Substitutions in a nanobody against a Bacillota response regulator receiver protein

The most distinctive residue of this site is an arginine on a target loop, which faces several acidic side chains of the binder. The target is a response regulator receiver protein from Bacillota, possibly just one domain of it, and the binder is a 120-residue nanobody. All structures and outcomes here come from computation, with nothing measured.

Target: MTKNIALCGIEEELVSTLEHCGEFRLLRFGDEPERRGDVKLAYFLRDGPPVAFAIVGYPGAKGLTACDYLRTQNRALPILWLCSRREFEPEAKRIGVTFYGTGPPNTEQTIQGILKTIHTRVSEGGTT

Starting nanobody: QVQLQESGGGLVQAGGSLRLSCAASGSIFSIYDMDWDRQAPGKQRELVATISSDGSTIYADSVKGRFTISRDNAKNTVYLQMNSLKPEDTAVYYCNAEAYVGRRWSDDYWGQGTQVTVSS

Numbering is sequential along each chain, so it does not follow an antibody scheme. The arginine is target R85. Substitutions are always in the nanobody, and each trial is built on and compared with the running best.

Trial 1. Y59->N changes a CDR2 tyrosine that only grazes target E91 and R94. The variant is predicted to be strongly affinity-enhancing and becomes the running best. N59 is just as peripheral, so its own contacts don't explain the gain. Elsewhere, binder R45 gains a salt bridge to target E87 and binder W105 meets target Y58, while binder I58 leaves target T65.

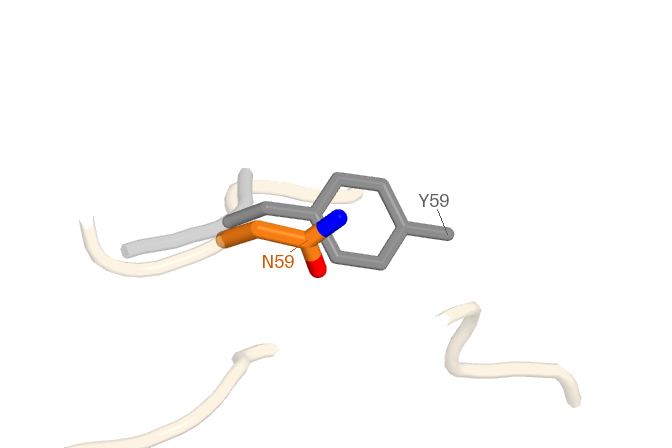
Y59->N, with no target residue near enough to draw; close-ups show the old side chain in gray, the new in orange and target residues in blue. Only one of the repeated predictions is pictured each time, with dashes for its possible hydrogen bonds; only those that persist from model to model count as bonds in the text.

Trial 2. D33->F/N96->Q/E98->D alters CDR1 and CDR3. D33 lies against target K62, N96 hydrogen-bonds to target R85, and E98 rests on target P59. Here the prediction is that binding is sharply down, and the set is dropped. No reliable complex emerges. An aromatic ring may suit the lysine's surroundings poorly, but the substitutions can't be separated.

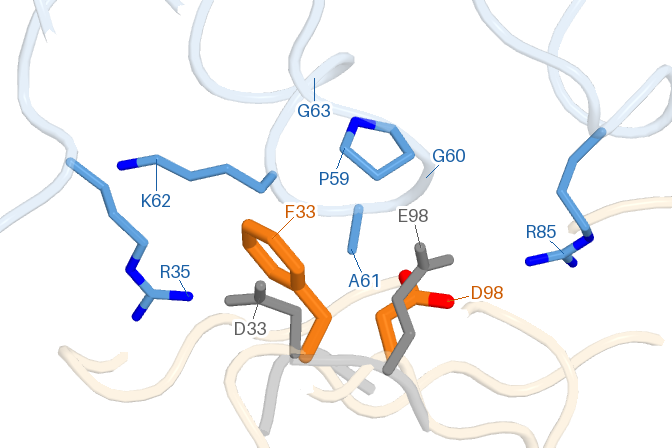
D33->F and E98->D laid onto the earlier pose, with target P59, K62 and R85 among the residues drawn.

Trial 3. S52->T/Y100->W replaces a CDR2 serine hydrogen-bonded to target T65 and a CDR3 tyrosine that now only skims target D31 and R35. The variant is expected to bind more strongly and is carried forward. T52 packs against target T65, and W100 spreads over target G9, Y58, P59 and K62, though binder W105 loses target Y58. The added methyl and broader ring could both bury more surface.

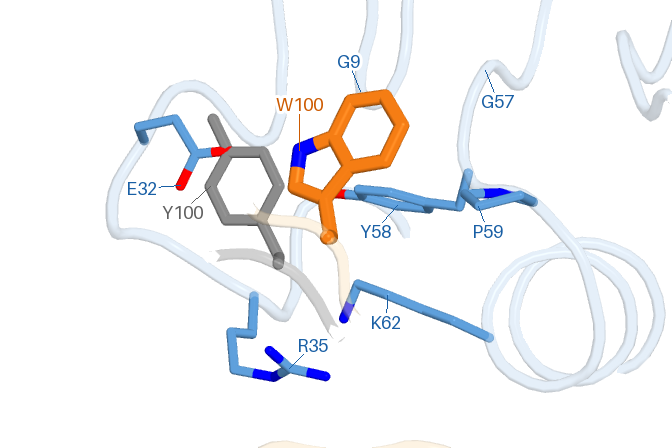
Y100->W with target G9, Y58, P59 and K62.

Trial 4. D33->L removes a CDR1 carboxylate that, in this running best, pairs with target R35 and touches target K62. As a result, predicted affinity decreases greatly, and D33 stays. The variant cannot be placed with confidence. Leucine is similar in shape but offers these basic neighbors no charge, which is the likely problem.

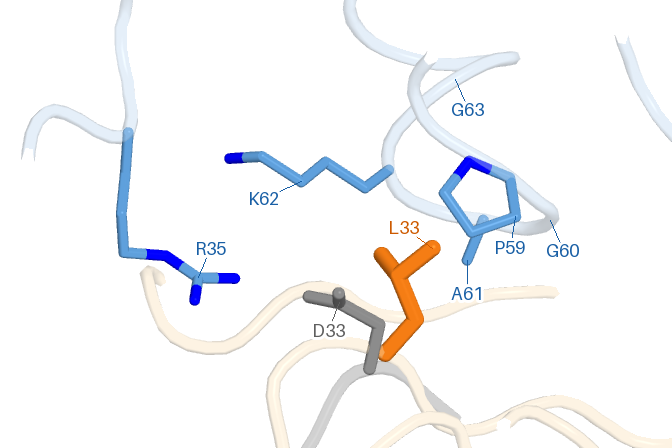
D33->L laid onto the earlier pose, near target R35 and K62.

Trial 5. N96->G/W100->Y changes the CDR3 asparagine bonded to target R85 and the tryptophan covering target G9, Y58, P59 and K62. The modelled interface becomes much weaker, so neither is kept. G96 makes no lasting contact, and Y100 reaches only target P59. Binder R45 also loses target E87 and ends up near the like-charged target R85. Either lost grip could lie behind this shift.

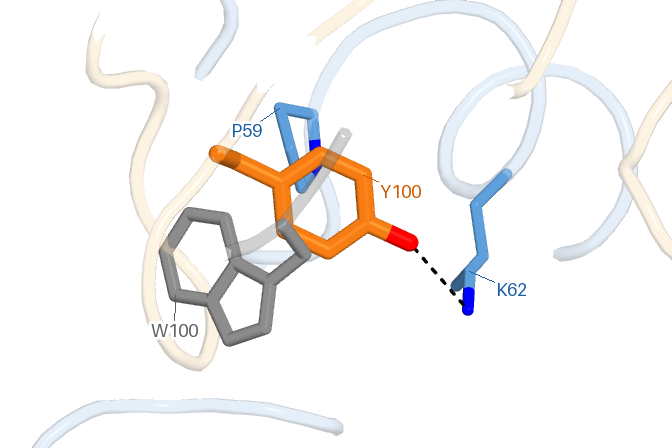
W100->Y with target P59 and K62, the old binder laid onto the new pose.

Trial 6. D108->Q neutralizes a CDR3 residue at the fringe of target R85. Predicted affinity holds steady, and the running best is unchanged. Q108 now rests against the arginine, so the extra contact may simply offset the lost charge, or neither may matter much.

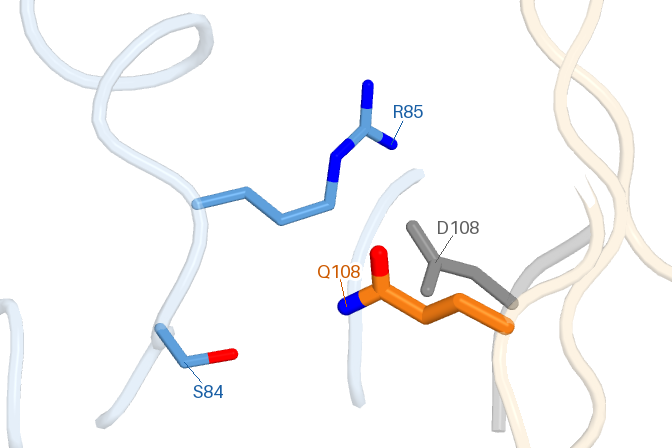
D108->Q beside target S84 and R85.

Trial 7. D35->V/D54->E/D108->Q touches all three CDRs. D35 forms a salt bridge with target R85 and contacts target F88, D54 pairs with target R36, and D108 brushes target R85. The variant is predicted to be affinity-enhancing and becomes the running best. V35 gives up the bridge but offers target F88 a nonpolar partner, the longer E54 pairs with target K62, and binder R104 gains a bridge to target E13. Q108 remains marginal and was neutral alone, which points toward the other two without choosing between them.

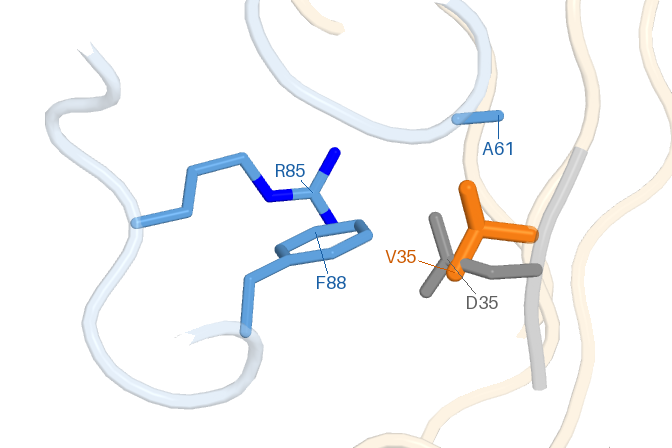
D35->V with target A61, R85 and F88.

Trial 8. N96->E puts a charge on the CDR3 residue hydrogen-bonded to target R85. The computed call is that binding is down, and N96 stays. E96 does form a salt bridge with the arginine, but it also sits near target E87, which loses its bridge to binder R45. Repulsion from that neighboring acid probably outweighs the new pair.

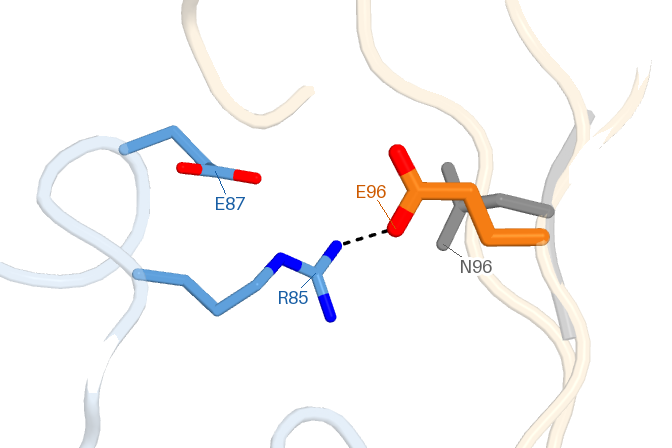
N96->E with target R85 and E87.

Trial 9. T52->N replaces the CDR2 threonine packed against target T65. The variant is expected to bind less strongly and is set aside. N52 hardly reaches that residue, and the bridge from binder R104 to target E13 disappears. Threonine's compact, branched shape seems to fit this helix surface better than an amide.

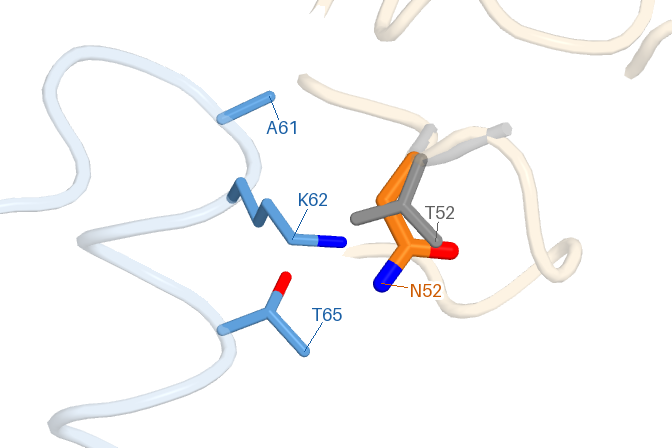
T52->N near target A61, K62 and T65.

Trial 10. D33->N/R104->Y/Q108->N changes the CDR1 aspartate against target K62, the CDR3 arginine paired with target E13, and the glutamine skirting target S84 and R85. Predicted affinity decreases steeply, and none is adopted. The modelling finds no convincing binding mode. Removing charges that each face an opposite charge is a plausible cause, though no single substitution can be blamed.

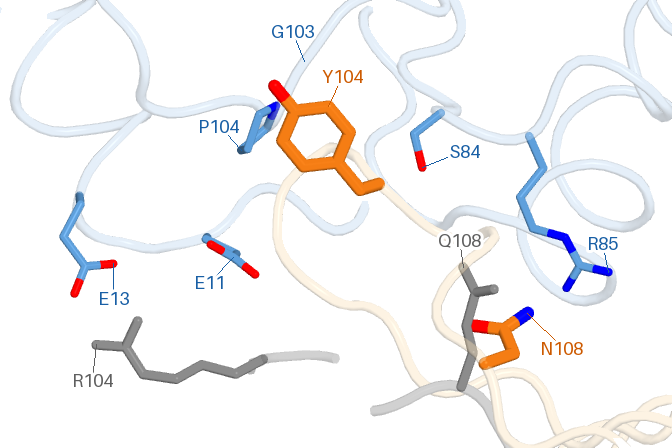
R104->Y and Q108->N laid onto the earlier pose, with target E13, S84 and R85.

Trial 11. E98->R/W100->V/Q108->E lies wholly in CDR3. E98 grazes target P59 and G60, W100 now covers target G9, I10, E11, Y58 and K62, and Q108 brushes target S84 and R85. The interface is predicted to become far weaker, so the running best stands. The pose is too uncertain to read. Valine cannot span the tryptophan's patch, and a new arginine may be unwelcome on this partly basic surface.

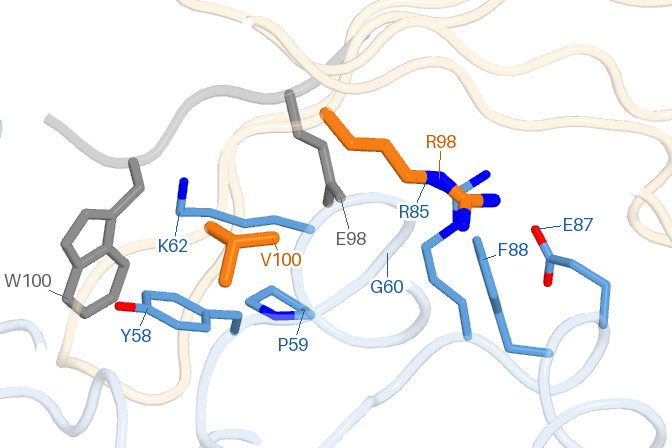
W100->V and E98->R laid onto the earlier pose, near target Y58, P59, K62 and R85.

Trial 12. E54->P replaces the CDR2 glutamate that pairs with target K62. Modelled affinity falls a long way, and E54 is retained. No dependable complex is found. Proline removes the charge and also constrains the backbone, so a lost bridge and a distorted loop are both possible reasons.

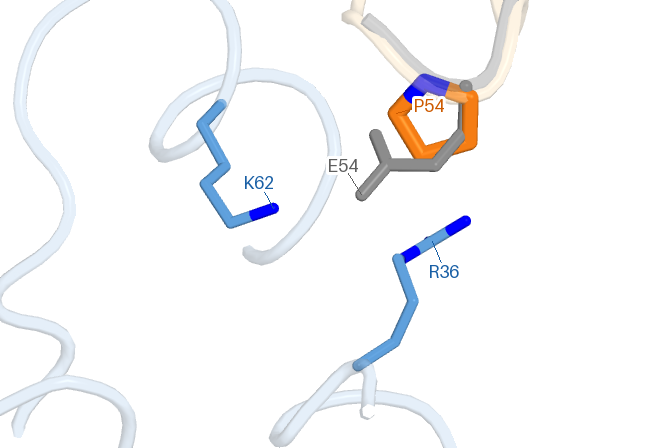
E54->P laid onto the earlier pose, with target R36 and K62.

Trial 13. R103->Y changes a CDR3 arginine that contacts target D31 but sits near the like-charged target R28. The variant is predicted to be affinity-preserving and is not carried forward. Y103 lies against target D31 and E32 and hydrogen-bonds to the latter's backbone, while binder R104 lets go of target E13. These gains and losses may cancel.

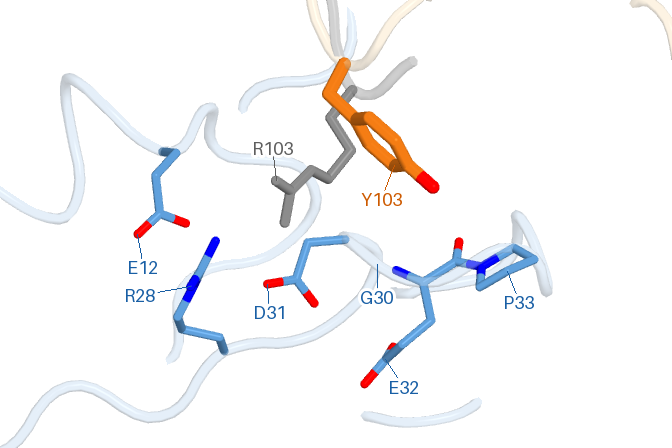
R103->Y with target R28, D31 and E32.

Trial 14. D33->W/I58->W/R103->Y puts aromatics in place of the CDR1 aspartate on target K62, the CDR2 isoleucine on target L64 and D68, and the CDR3 arginine on target D31. Computed binding is far down, and the set is discarded. W33 contacts target P59, A61 and K62, W58 contacts target L64 and hydrogen-bonds to target E91, and Y103 keeps target D31. But binder V35 loses target F88, binder D61 loses target R94, and binder W100 loses target K62. Since R103->Y was neutral alone, one or both new tryptophans probably disrupt the fit.

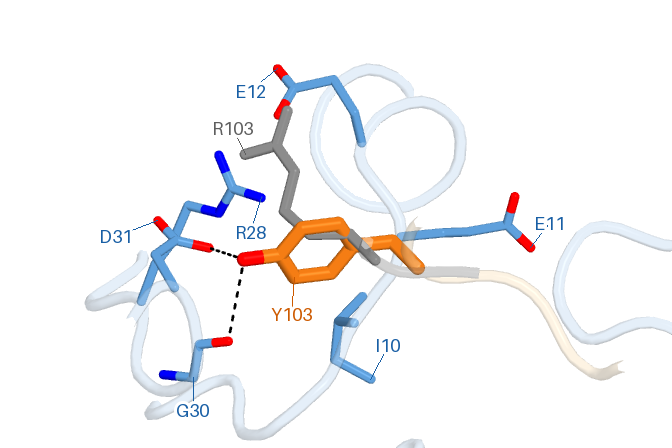
R103->Y with target R28, G30 and D31.

Trial 15. N59->Q/N96->S alters a CDR2 residue at the edge of target E91 and the CDR3 hydrogen-bond partner of target R85. The variant is expected to bind about as strongly, leaving the running best in place. Q59 stays peripheral and S96 keeps the hydrogen bond, suggesting that a small, neutral polar group is enough there. Binder V35 gains contact with target R85, while binder R45 loses its bridge to target E87.

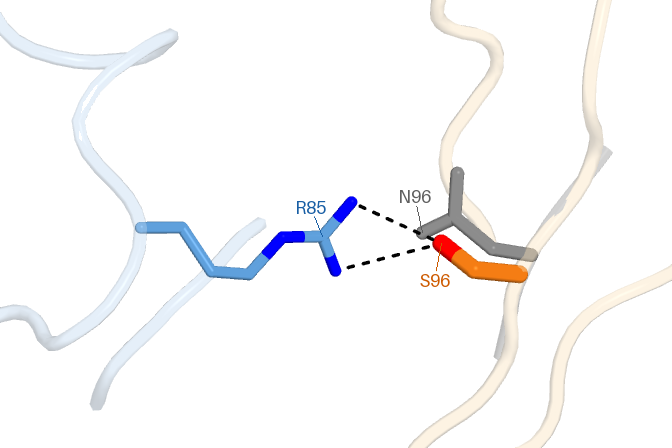
N96->S beside target R85.

Trial 16. D33->N takes the charge off the CDR1 residue against target K62 while keeping its size. Predicted affinity decreases, and D33 stays. N33 only skims target A61 and K62. Binder E98 gains a hydrogen bond to the target A61 backbone, but the bridges to target E87 and R94 and the contact with target D31 go. Together with D33->L, this suggests that the negative charge itself matters.

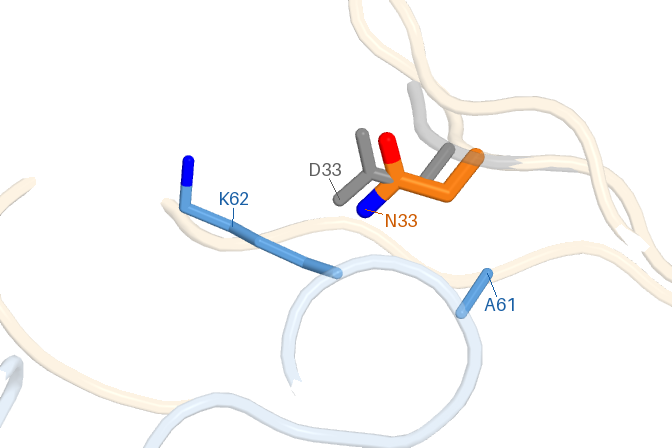
D33->N near target A61 and K62.

Trial 17. T52->S/W105->F trims the CDR2 threonine on target T65 and a CDR3 tryptophan that rests on target P59 and hydrogen-bonds to the target G57 backbone. The modelled interface becomes weaker, so both are left out. S52 scarcely contacts target T65, and F105 keeps target P59 but has no ring NH to donate. Either loss could account for the result, and the bridge from binder R104 to target E13 also goes.

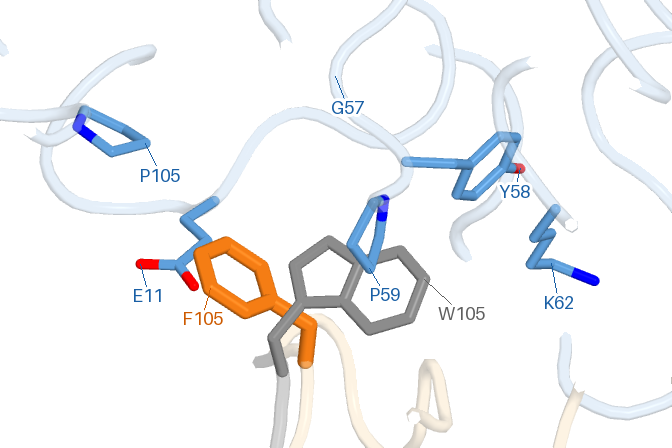
W105->F with target G57, Y58 and P59.

Trial 18. I58->V shortens the CDR2 side chain lying on target L64 and D68. Predicted affinity holds about steady, and I58 is kept. V58 retains target L64 but loses target D68, and binder R104 again releases target E13. The hydrophobic contact with the leucine appears to be the useful part.

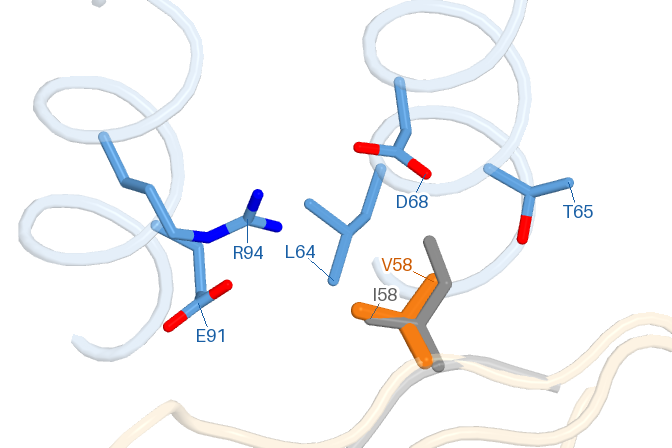
I58->V with target L64, T65 and D68.

The overall best is the trial 7 design, D35->V/S52->T/D54->E/Y59->N/Y100->W/D108->Q relative to the start. Its interface is modelled with confidence, and it is predicted to bind far more strongly than the starting nanobody.

Final nanobody: QVQLQESGGGLVQAGGSLRLSCAASGSIFSIYDMVWDRQAPGKQRELVATITSEGSTINADSVKGRFTISRDNAKNTVYLQMNSLKPEDTAVYYCNAEAWVGRRWSDQYWGQGTQVTVSS

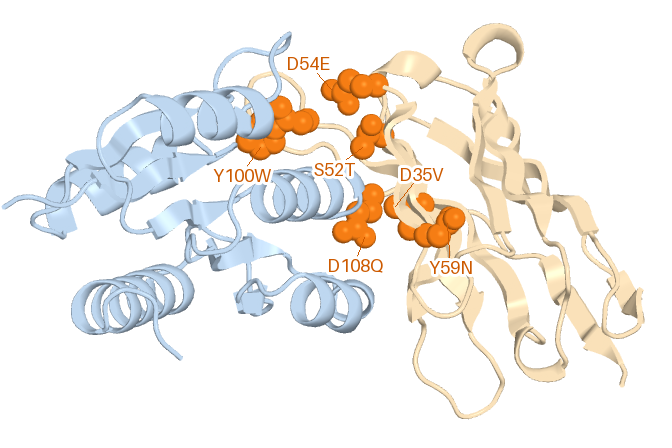
The final complex, with the target in pale blue, the binder in pale orange and side chains that differ from the start as orange spheres.

For this target, the predictions favor acids around target K62, supplied by binder D33 and E54. At target R85, which already pairs with binder D37, they favor a small, neutral hydrogen-bond partner at binder position 96, asparagine or probably serine. Packing comes from binder W100 over target G9 to E11, Y58 and K62, binder W105 on target P59, binder T52 on target T65, isoleucine or valine at binder 58 on target L64, and binder V35, L47 and T50 on target F88. Of these, V35, W100 and W105 were never tested singly.

Asparagine is strongly favored over tyrosine at binder 59, for reasons the contacts leave open. Binder positions 103 and 108 look tolerant, and the bridges to target E13 and E87 can each be lost with little predicted cost. The predictions argue against removing the charge at binder 33, asparagine at 52, proline at 54 and an acid at 96 beside target E87. Less certainly, they also disfavor shrinking the CDR3 tryptophans or adding bulky aromatics at 33 and 58.